Client: The target is the divalent-cation tolerance protein CutA from Betaproteobacteria: MNPILIITNMPDKMRALTLAEKLISKRLAACVNVQAECTSVYRWQDKIETTREVPIFIKTLAQHYIQVEKAIKAAHPDELPEIITVPISGGLPAYLRWIADETLILDKK

The starting binder is this antibody Fv: VH: QVQLQETGGGLVQPGASMKLSCKASGFTFTDYFIYWVRQRPGQGLEWVAWIDPDDGKTDYNDKVKGRATITRDTSSNTAYLQMSSLTSEDTAVYYCARLFLHDIYWGQGTTVTVSS VL: DIVLTQTPLTLPVSPGQRATISCRASQSLWDGLGSDLQWYQQKPGQPPKLLVYWADNLESGVPARFSGSGSGTDFTLTIHPVEPEDFATYFCQQSLSFQWTFGGGTKLEIK

The predicted pose of the binder on its target:
Amino acid sequence: MNPILIITNMPDKMRALTLAEKLISKRLAACVNVQAECTSVYRWQDKIETTREVPIFIKTLAQHYIQVEKAIKAAHPDELPEIITVPISGGLPAYLRWIADETLILDKK
Amino acid sequence: QVQLQETGGGLVQPGASMKLSCKASGFTFTDYFIYWVRQRPGQGLEWVAWIDPDDGKTDYNDKVKGRATITRDTSSNTAYLQMSSLTSEDTAVYYCARLFLHDIYWGQGTTVTVSS
Amino acid sequence: DIVLTQTPLTLPVSPGQRATISCRASQSLWDGLGSDLQWYQQKPGQPPKLLVYWADNLESGVPARFSGSGSGTDFTLTIHPVEPEDFATYFCQQSLSFQWTFGGGTKLEIK
């Protein structure tokens, strides 16, 4: 099992919460931590931009990354969304097992 | 027990203002978005506005933008909808609802009648 | 605005029969994981009651005779078999935009 943390930013709290619930419902994530709003500062097309966003931390397995990426990209069709992964190199064994158990996708229907 | 109690309805003259209240109890008020949705007599439902009581962010239906204000008081667990320049088109039952994810709970509504 | 068009406007059925109500959206309600469409029941003098969320998820406590289906732009609420307490008005609602819009309603009437 290869647990990962996927980090992305949503445009607002309502969209962050909606994505989070759907990821959990589809068993594409075991837990999604929806953070407080932040200010992002970055260069885009040779200009320094600032935006208000809501970071989310998605705890899942590496095998689910592609489907989670597709879901995040669908929420941001008109821009380059920030989507990165961080390997979970260790943790409470029961918690890591719980991540695997909650993201076990059985045959549909 | 979750409760939402709308008050402030009644008969109002055209051109006047109204302020509706949505008193919440039985849940953590700041954890839920609060929606106002109205239903004109014999017609369907129409979203009016929403507020996030946690940070005060709001949005409004274009039909009421400029004459509607949604606010909240976290100390009394109450959301408010104030509308000005009322017309007969604003005659409706006004519901408040709380929303978190797919979890929705509707109040019983308060009736506003705008007539001369 | 996302327009939801319900058909039929009225649906006469007898208890025990199948009722099928359609909702068509002016644009896709797909959000990357599912379709953001709800179905509500409303009886006179009462607030709306949620039946189905995200097109095909049955709300807790709602009888299994209710089901939702469809995706993208075309959605269906099915009641089978219709019971006497099911005679009411049914609305679809979209939440792809958090500026909610509702269908015009379908009145299920005793035949």
């Amino acid at each position: 099992m290869n647990p990962i943390l996927i980090i992305t930013n949503m445009p607002d709290k309502m969209r962050a919460l909606t994505l989070a619930e759907k990821l959990i419902s589809k068993r594409l994530a075991a837990c999604v931590n929806v953070q407080a709003e932040c200010t992002s500062v970055y260069r885009w097309q040779d200009k320094i931009e600032t935006t208000r966003e809501v970071p989310i931390f998605i705890k899942t397995l590496a095998q689910h990354y592609i489907q989670v990426e597709k879901a995040i990209k669908a929420a941001h069709p008109d821009e380059l969304p920030e989507i990165i992964t961080v390997p979970i190199s260790g943790g409470l064994p029961a918690y890591l097992r719980w991540i695997a158990d909650e993201t076990l996708i059985l045959d549909k229907k | 027990q979750v409760q939402l109690q709308e008050t402030g309805g009644g008969l109002v003259q055209p051109g006047a203002s109204m302020k509706l209240s949505c008193k919440a109890s039985g849940f953590t008020f700041t954890d839920y978005f609060i929606y106002w949705v109205r239903q004109r007599p014999g017609q369907g439902l129409e979203w009016v506005a929403w507020i996030d009581p946690d940070d005060g962010k709001t949005d409004y239906n274009d039909k009421v933008k400029g004459r509607a204000t949604i606010t909240r008081d976290t100390s009394s667990n109450t959301a408010y909808l104030q509308m000005s320049s009322l017309t007969s088109e604003d005659t409706a039952v006004y519901y408040c609802a709380r929303l978190f994810l797919h979890d929705i709970y509707w109040g019983q509504g308060t009736t506003v009648t705008v007539s001369s | 605005d996302i327009v939801l068009t319900q058909t039929p406007l009225t649906l006469p059925v007898s208890p025990g029969q199948r009722a099928t109500i359609s909702c068509r959206a002016s644009q896709s309600l797909w959000d990357g994981l599912g379709s953001d469409l709800q179905w509500y029941q409303q009886k006179p003098g009462q607030p709306p009651k949620l039946l189905v969320y995200w097109a095909d998820n049955l709300e807790s406590g709602v009888p299994a005779r209710f089901s939702g289906s469809g995706s993208g732009t075309d959605f269906t609420l099915t009641i089978h078999p219709v019971e006497p307490e099911d005679f009411a008005t049914y609305f679809c609602q979209q939440s792809l935009s958090f500026q909610w819009t509702f269908g015009g309603g379908t009145k299920l009437e005793i035949k």

Where do they meet?

Consultant: On a mostly helical surface of the target, spanning Lys13 to Leu28 and Gln67 to Ala74. I call binder residues heavy or light, numbered sequentially along each chain; residues without that label are the target's. All structures and outcomes here are computed, not measured.

Client: The first step pairs heavy p.Thr30Pro and p.Asp52Gly. Heavy Thr30 has no steady contact, while heavy Asp52 forms a salt bridge with Lys13. Briefly, the predicted effect on binding?

Consultant: They impair it, and no reliable pose emerges. Glycine cannot form that bridge and proline may strain CDR-H1, so either could be responsible.

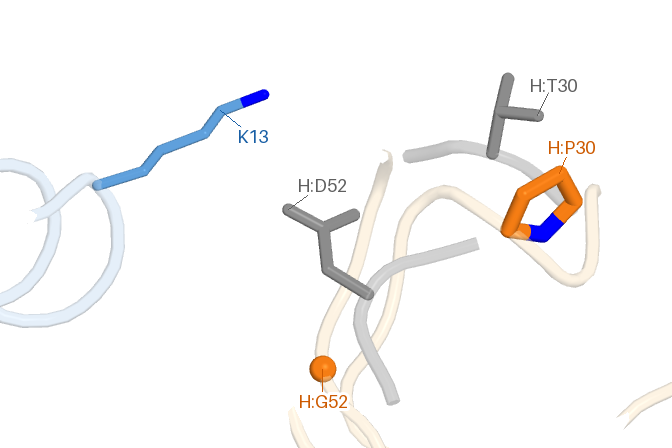
Heavy p.Asp52Gly and p.Thr30Pro near Lys13, with old side chains gray, new ones orange and target residues blue. Each close-up shows one of several predicted models, with close polar atoms joined by dashes; the text goes by what most predictions agree on, which may be fewer bonds.

Client: Take heavy p.Phe33Tyr with heavy p.Leu101Ile. The phenylalanine packs against Lys13, Met14 and Leu17, the leucine against Leu17 and Glu21. Is the prediction better, worse or a tie?

Consultant: Worse, with the placement uncertain. An added hydroxyl or a shifted branch may fit poorly around Leu17.

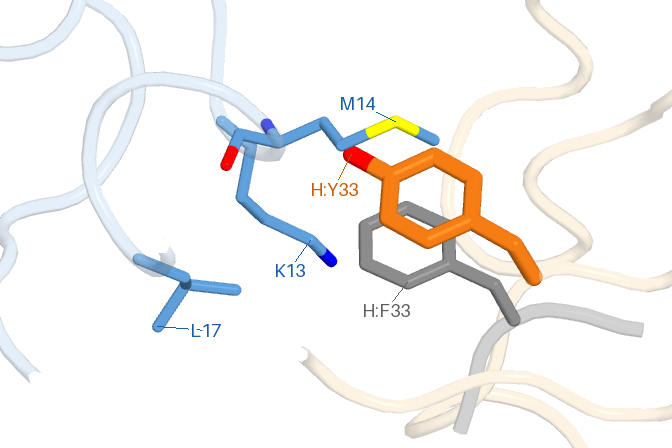
Heavy p.Phe33Tyr beside Lys13, Met14 and Leu17.

Client: Light p.Asp31Asn replaces a residue that rests on Lys22 and forms a salt bridge with it. How does it stack up against the running best?

Consultant: Behind it in predicted binding, without a dependable pose. Asparagine is similar in size but neutral, which suggests the charge matters.

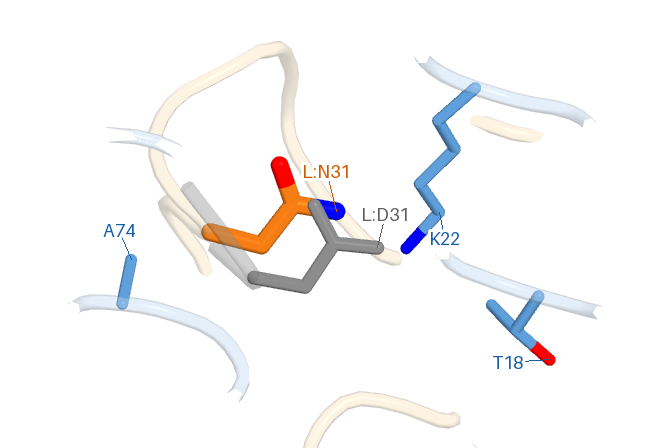
Light p.Asp31Asn with Thr18, Lys22 and Ala74.

Client: Light p.Phe98Pro removes a ring lying against Met14 and Arg15. Is the target expected to gain a stronger partner?

Consultant: Yes, a stronger one, and this becomes the running best. Proline still touches Met14, and may stiffen CDR-L3 while taking less room.

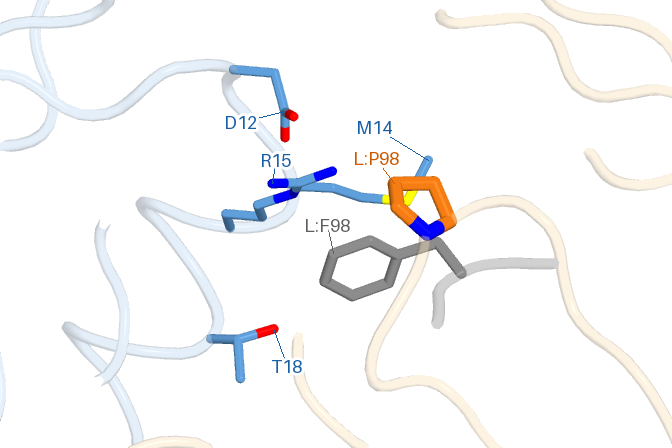
Light p.Phe98Pro with Asp12, Met14, Arg15 and Thr18.

Client: What do heavy p.Leu101Lys and light p.Pro98Asn do to predicted binding? The leucine touches Leu17 and Glu21, the proline Met14.

Consultant: They impair it. Asparagine keeps Met14 and hydrogen-bonds to Asp12, but lysine contacts only Glu21. The new bond may not repay the lost Leu17 packing or proline's rigidity.

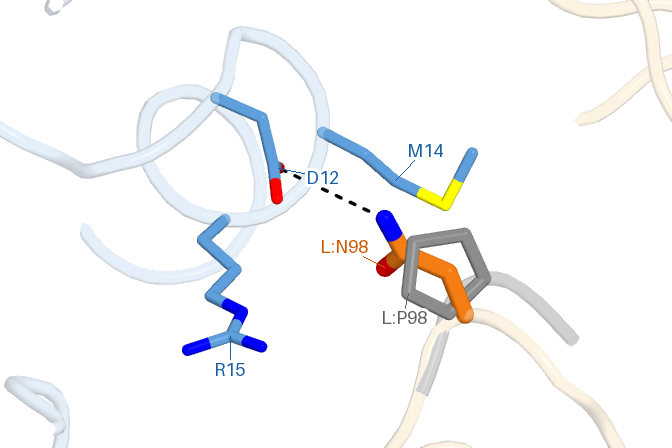
Light p.Pro98Asn with Asp12, Met14 and Arg15.

Client: Heavy p.Phe33Glu changes the ring on Lys13, Met14 and Leu17. Better, worse or tie?

Consultant: Far worse, by prediction, and no trustworthy pose results. Despite the nearby Lys13, a carboxylate probably cannot replace a ring covering nonpolar side chains.

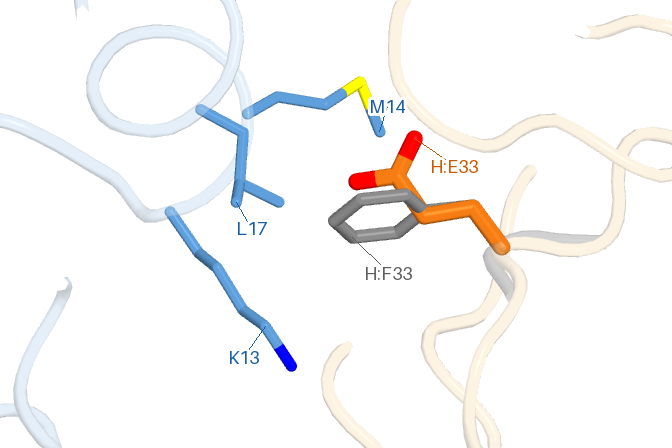
Heavy p.Phe33Glu laid onto the earlier design's pose, with Lys13, Met14 and Leu17.

Client: Next come heavy p.Ile104Val, at a position without steady contact, and light p.Gly32Tyr, where glycine grazes Ala71 and Ala74. Where does this step stand against the running best?

Consultant: Ahead of it in predicted binding, so both carry forward. Tyrosine lies across Gln67, Lys70 and Ala71 and hydrogen-bonds to Gln67, although light Leu33 loses its packing on Lys26. Valine makes no steady contact, so the ring is the likelier contributor, though it is not tested alone.

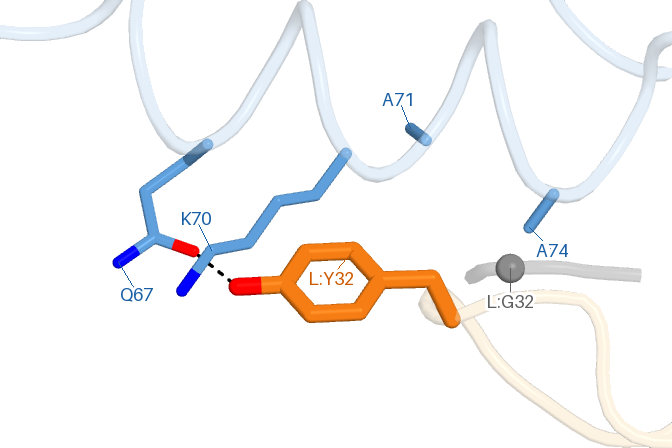
Light p.Gly32Tyr with Gln67, Lys70, Ala71 and Ala74.

Client: Does heavy p.Leu101Phe, at the contact with Leu17 and Glu21, make a stronger predicted partner?

Consultant: No, a roughly equivalent one, so leucine stays. Phenylalanine touches the same residues. Light Trp54 gains Ser25 while heavy Phe100 loses Leu17, so the extra bulk seems merely to redistribute packing.

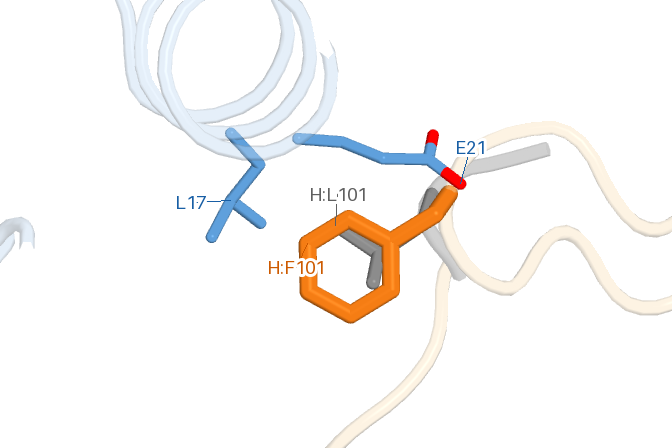
Heavy p.Leu101Phe against Leu17 and Glu21.

Client: Consider heavy p.Tyr35Phe and light p.Tyr32Leu. The heavy tyrosine touches Met14; the light one covers Gln67, Lys70 and Ala71, with a hydrogen bond to Gln67. Their computed effect on binding?

Consultant: They impair it greatly, leaving the pose unresolved. Both remove a hydroxyl and leucine also gives up the flat ring, but their shares cannot be separated.

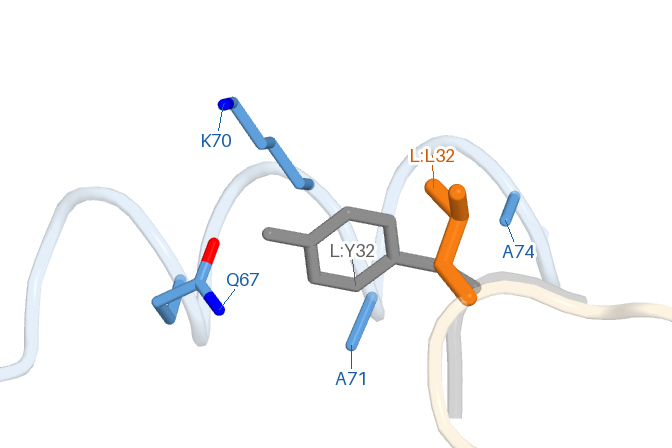
Light p.Tyr32Leu with Gln67, Lys70, Ala71 and Ala74.

Client: How would you tag heavy p.Leu99Pro with heavy p.His102Tyr? The leucine brushes Met14, and the histidine packs on Glu21, hydrogen-bonding through both backbone and side chain.

Consultant: Predicted far worse, with no credible pose. Tyrosine may be too long to preserve those bonds, or proline may distort CDR-H3.

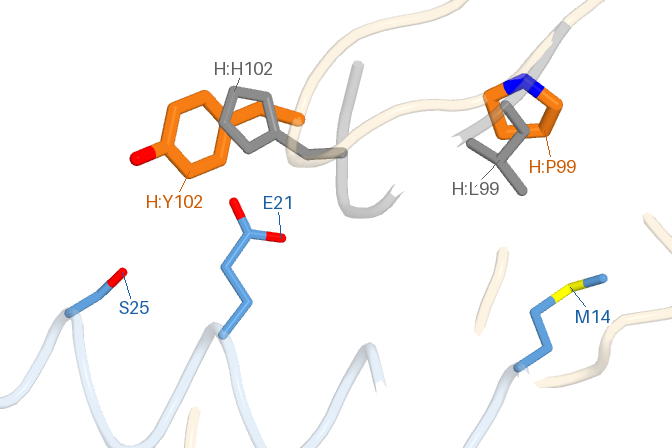
Heavy p.His102Tyr and p.Leu99Pro laid onto the earlier design's pose, with Met14, Glu21 and Ser25.

Client: Now light p.Gly34Met and p.Ser97Asp. The glycine has no steady contact and the serine only skims Arg15. How do they compare with the running best?

Consultant: Ahead of it in predicted binding, and both are kept. Methionine packs on Lys22 and Lys26, light Leu33 regains packing and a backbone hydrogen bond with Lys26, and light Trp54 reaches Ser25. Methionine plausibly suits the lysines' hydrocarbon stems. Aspartate makes no steady contact, though it may still contribute.

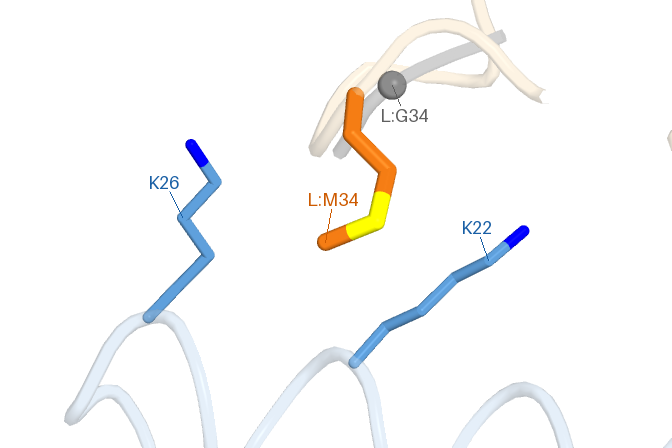
Light p.Gly34Met with Lys22 and Lys26.

Client: What about light p.Leu33Ile and p.Pro98Arg? The leucine sits among Lys22, Leu23, Lys26 and Ala71, its backbone bonded to Lys26; the proline now touches Met14 and Arg15. A stronger partner?

Consultant: No, a much weaker one is predicted. Isoleucine keeps the packing but loses the bond, and arginine hardly reaches Arg15. The heavy chain gains contacts with Asp12, Met14 and Thr18, but heavy Phe33 loses Lys13, heavy Trp50 loses Met14, and heavy His102 loses its backbone bond to Glu21. Charge repulsion or altered branching may shift the whole fit.

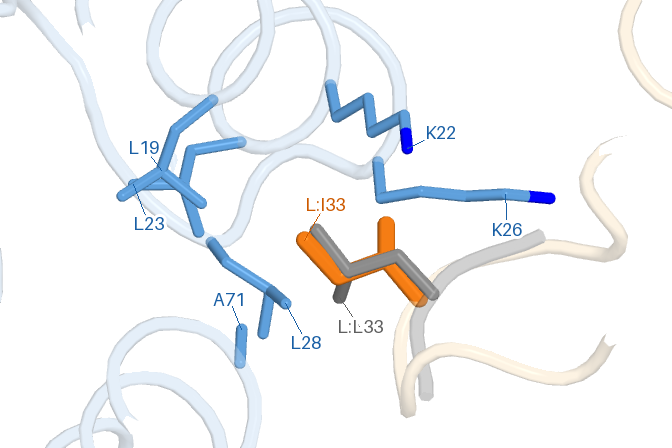
Light p.Leu33Ile with Leu19, Lys22, Leu23, Lys26, Leu28 and Ala71.

Client: Heavy p.Phe100His replaces a ring that now only grazes Leu17. What happens to predicted binding?

Consultant: Essentially nothing, and phenylalanine stays. Histidine makes no steady contact, and heavy Leu101 loses Leu17. The position seems peripheral, though the contacts don't explain why that loss costs so little.

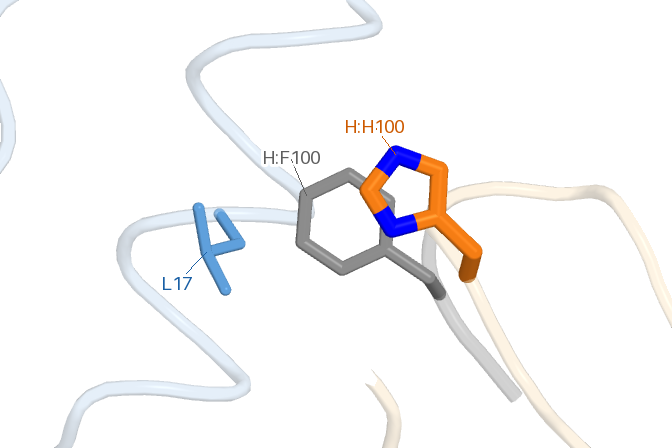
Heavy p.Phe100His near Leu17.

Client: And heavy p.Phe33Gln, again at the ring on Lys13, Met14 and Leu17: better, worse or tie?

Consultant: Far worse in the prediction. Glutamine holds only Met14, which heavy Tyr35 and Trp50 both lose, and light Trp54 leaves Ser25. Since a neutral replacement suffers as glutamate does, the nonpolar ring probably supports the whole cluster.

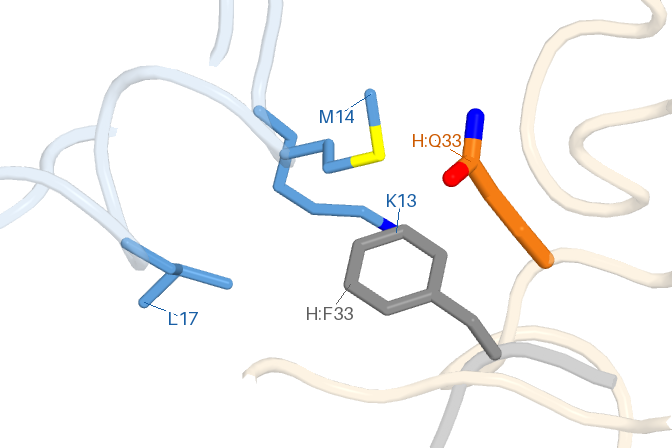
Heavy p.Phe33Gln with Lys13, Met14 and Leu17.

Client: Light p.Tyr32Arg changes the residue covering Gln67, Lys70 and Ala71. How does it stack up?

Consultant: Far behind the running best in modelled binding. Arginine touches Lys70 and Ala74, placing two positive charges close together, and light Asp31 loses its packing on Lys22. Repulsion probably compounds the loss of the ring.

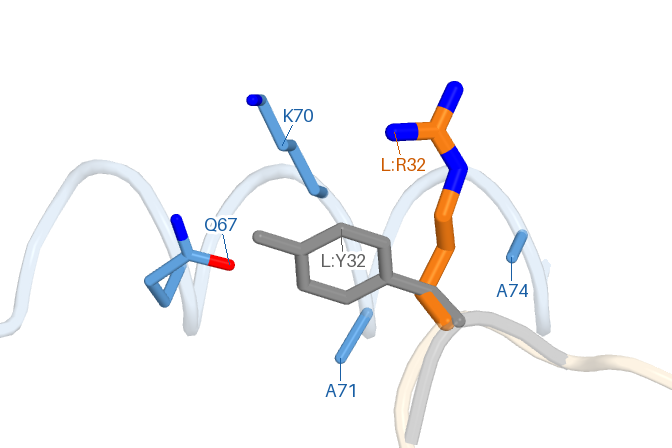
Light p.Tyr32Arg with Gln67, Lys70, Ala71 and Ala74.

Client: Light p.Tyr32His alters that same contact, alongside light p.Asp36Leu, whose aspartate forms a salt bridge with Lys22. Does the pair give a stronger predicted partner?

Consultant: No, a far weaker one. Histidine hydrogen-bonds to Gln67 and packs on Lys70 and Ala71, while leucine merely rests on Lys22. Light Trp54 loses Lys22 and light Pro98 loses Arg15. The missing salt bridge is a likely cause, though the smaller ring may contribute.

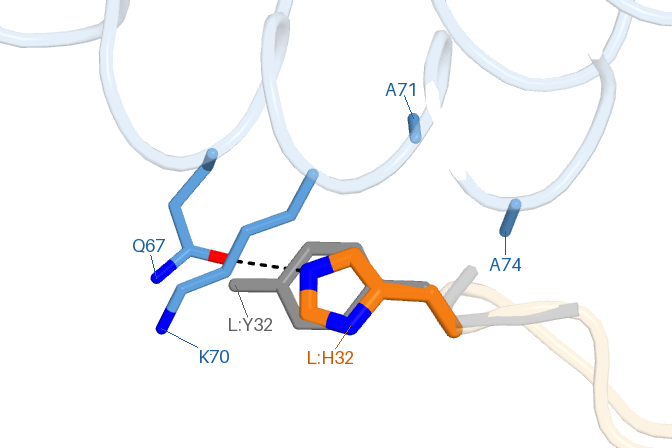
Light p.Tyr32His with Gln67, Lys70, Ala71 and Ala74.

Client: Take heavy p.His102Tyr with light p.Leu33Val. The histidine bonds to Glu21; the leucine packs on Lys22, Leu23, Lys26 and Ala71, with its backbone bond to Lys26. The expected effect on binding?

Consultant: They impair it severely, and no convincing pose appears. Tyrosine may disrupt the Glu21 bonds, and valine may be too short for its hollow. Neither is tested alone.

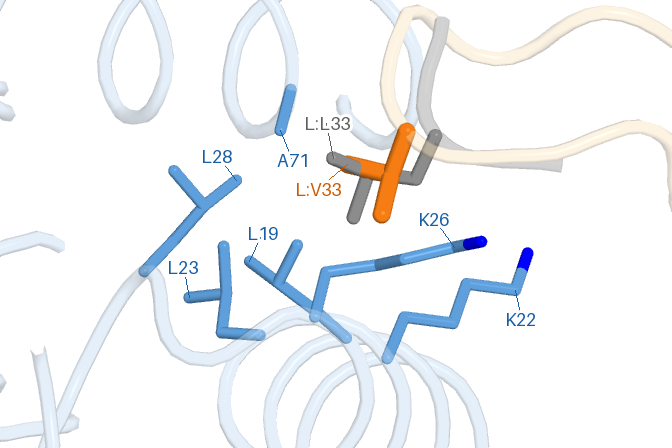
Light p.Leu33Val with Leu19, Lys22, Leu23, Lys26, Leu28 and Ala71.

Client: Which design is best overall?

Consultant: The one carrying heavy p.Ile104Val and light p.Gly32Tyr, p.Gly34Met, p.Ser97Asp and p.Phe98Pro. It is predicted to bind far better than the start, with moderate confidence in its interface. Its sequence is: VH: QVQLQETGGGLVQPGASMKLSCKASGFTFTDYFIYWVRQRPGQGLEWVAWIDPDDGKTDYNDKVKGRATITRDTSSNTAYLQMSSLTSEDTAVYYCARLFLHDVYWGQGTTVTVSS VL: DIVLTQTPLTLPVSPGQRATISCRASQSLWDYLMSDLQWYQQKPGQPPKLLVYWADNLESGVPARFSGSGSGTDFTLTIHPVEPEDFATYFCQQSLDPQWTFGGGTKLEIK

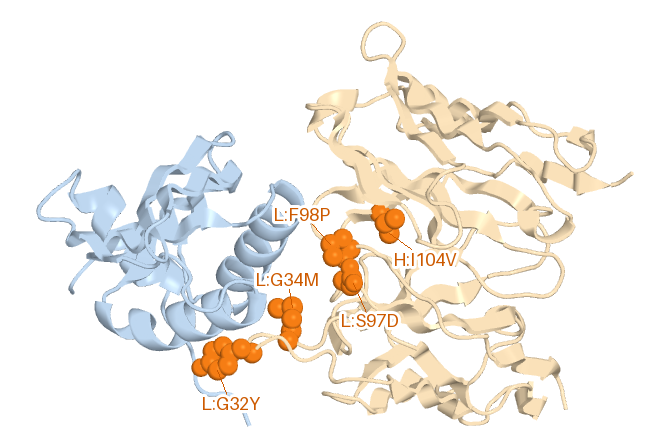
The whole final complex, with the target pale blue, the binder pale orange and side chains differing from the start as orange spheres.

Client: What does this target want from a binder?

Consultant: The predictions favor nonpolar cover for Met14 and Leu17, centered on heavy Phe33 and supported by heavy Tyr35 and Trp50, leucine or phenylalanine at heavy 101, and compact light Pro98. They favor acids facing lysines, with heavy Asp52 and Asp54 at Lys13 and light Asp31 and Asp36 at Lys22, plus heavy His102 bonding to Glu21. Light Leu33, Met34 and Trp54 pack around Lys22, and light Tyr32 covers Gln67, Lys70 and Ala71.

They disfavor polar replacements at heavy 33, arginine beside Lys70 and neutralizing light Asp31. On weaker evidence, from paired changes, they also disfavor removing heavy Asp52 or light Asp36, arginine at light 98, tyrosine at heavy 102, and isoleucine or valine at light 33.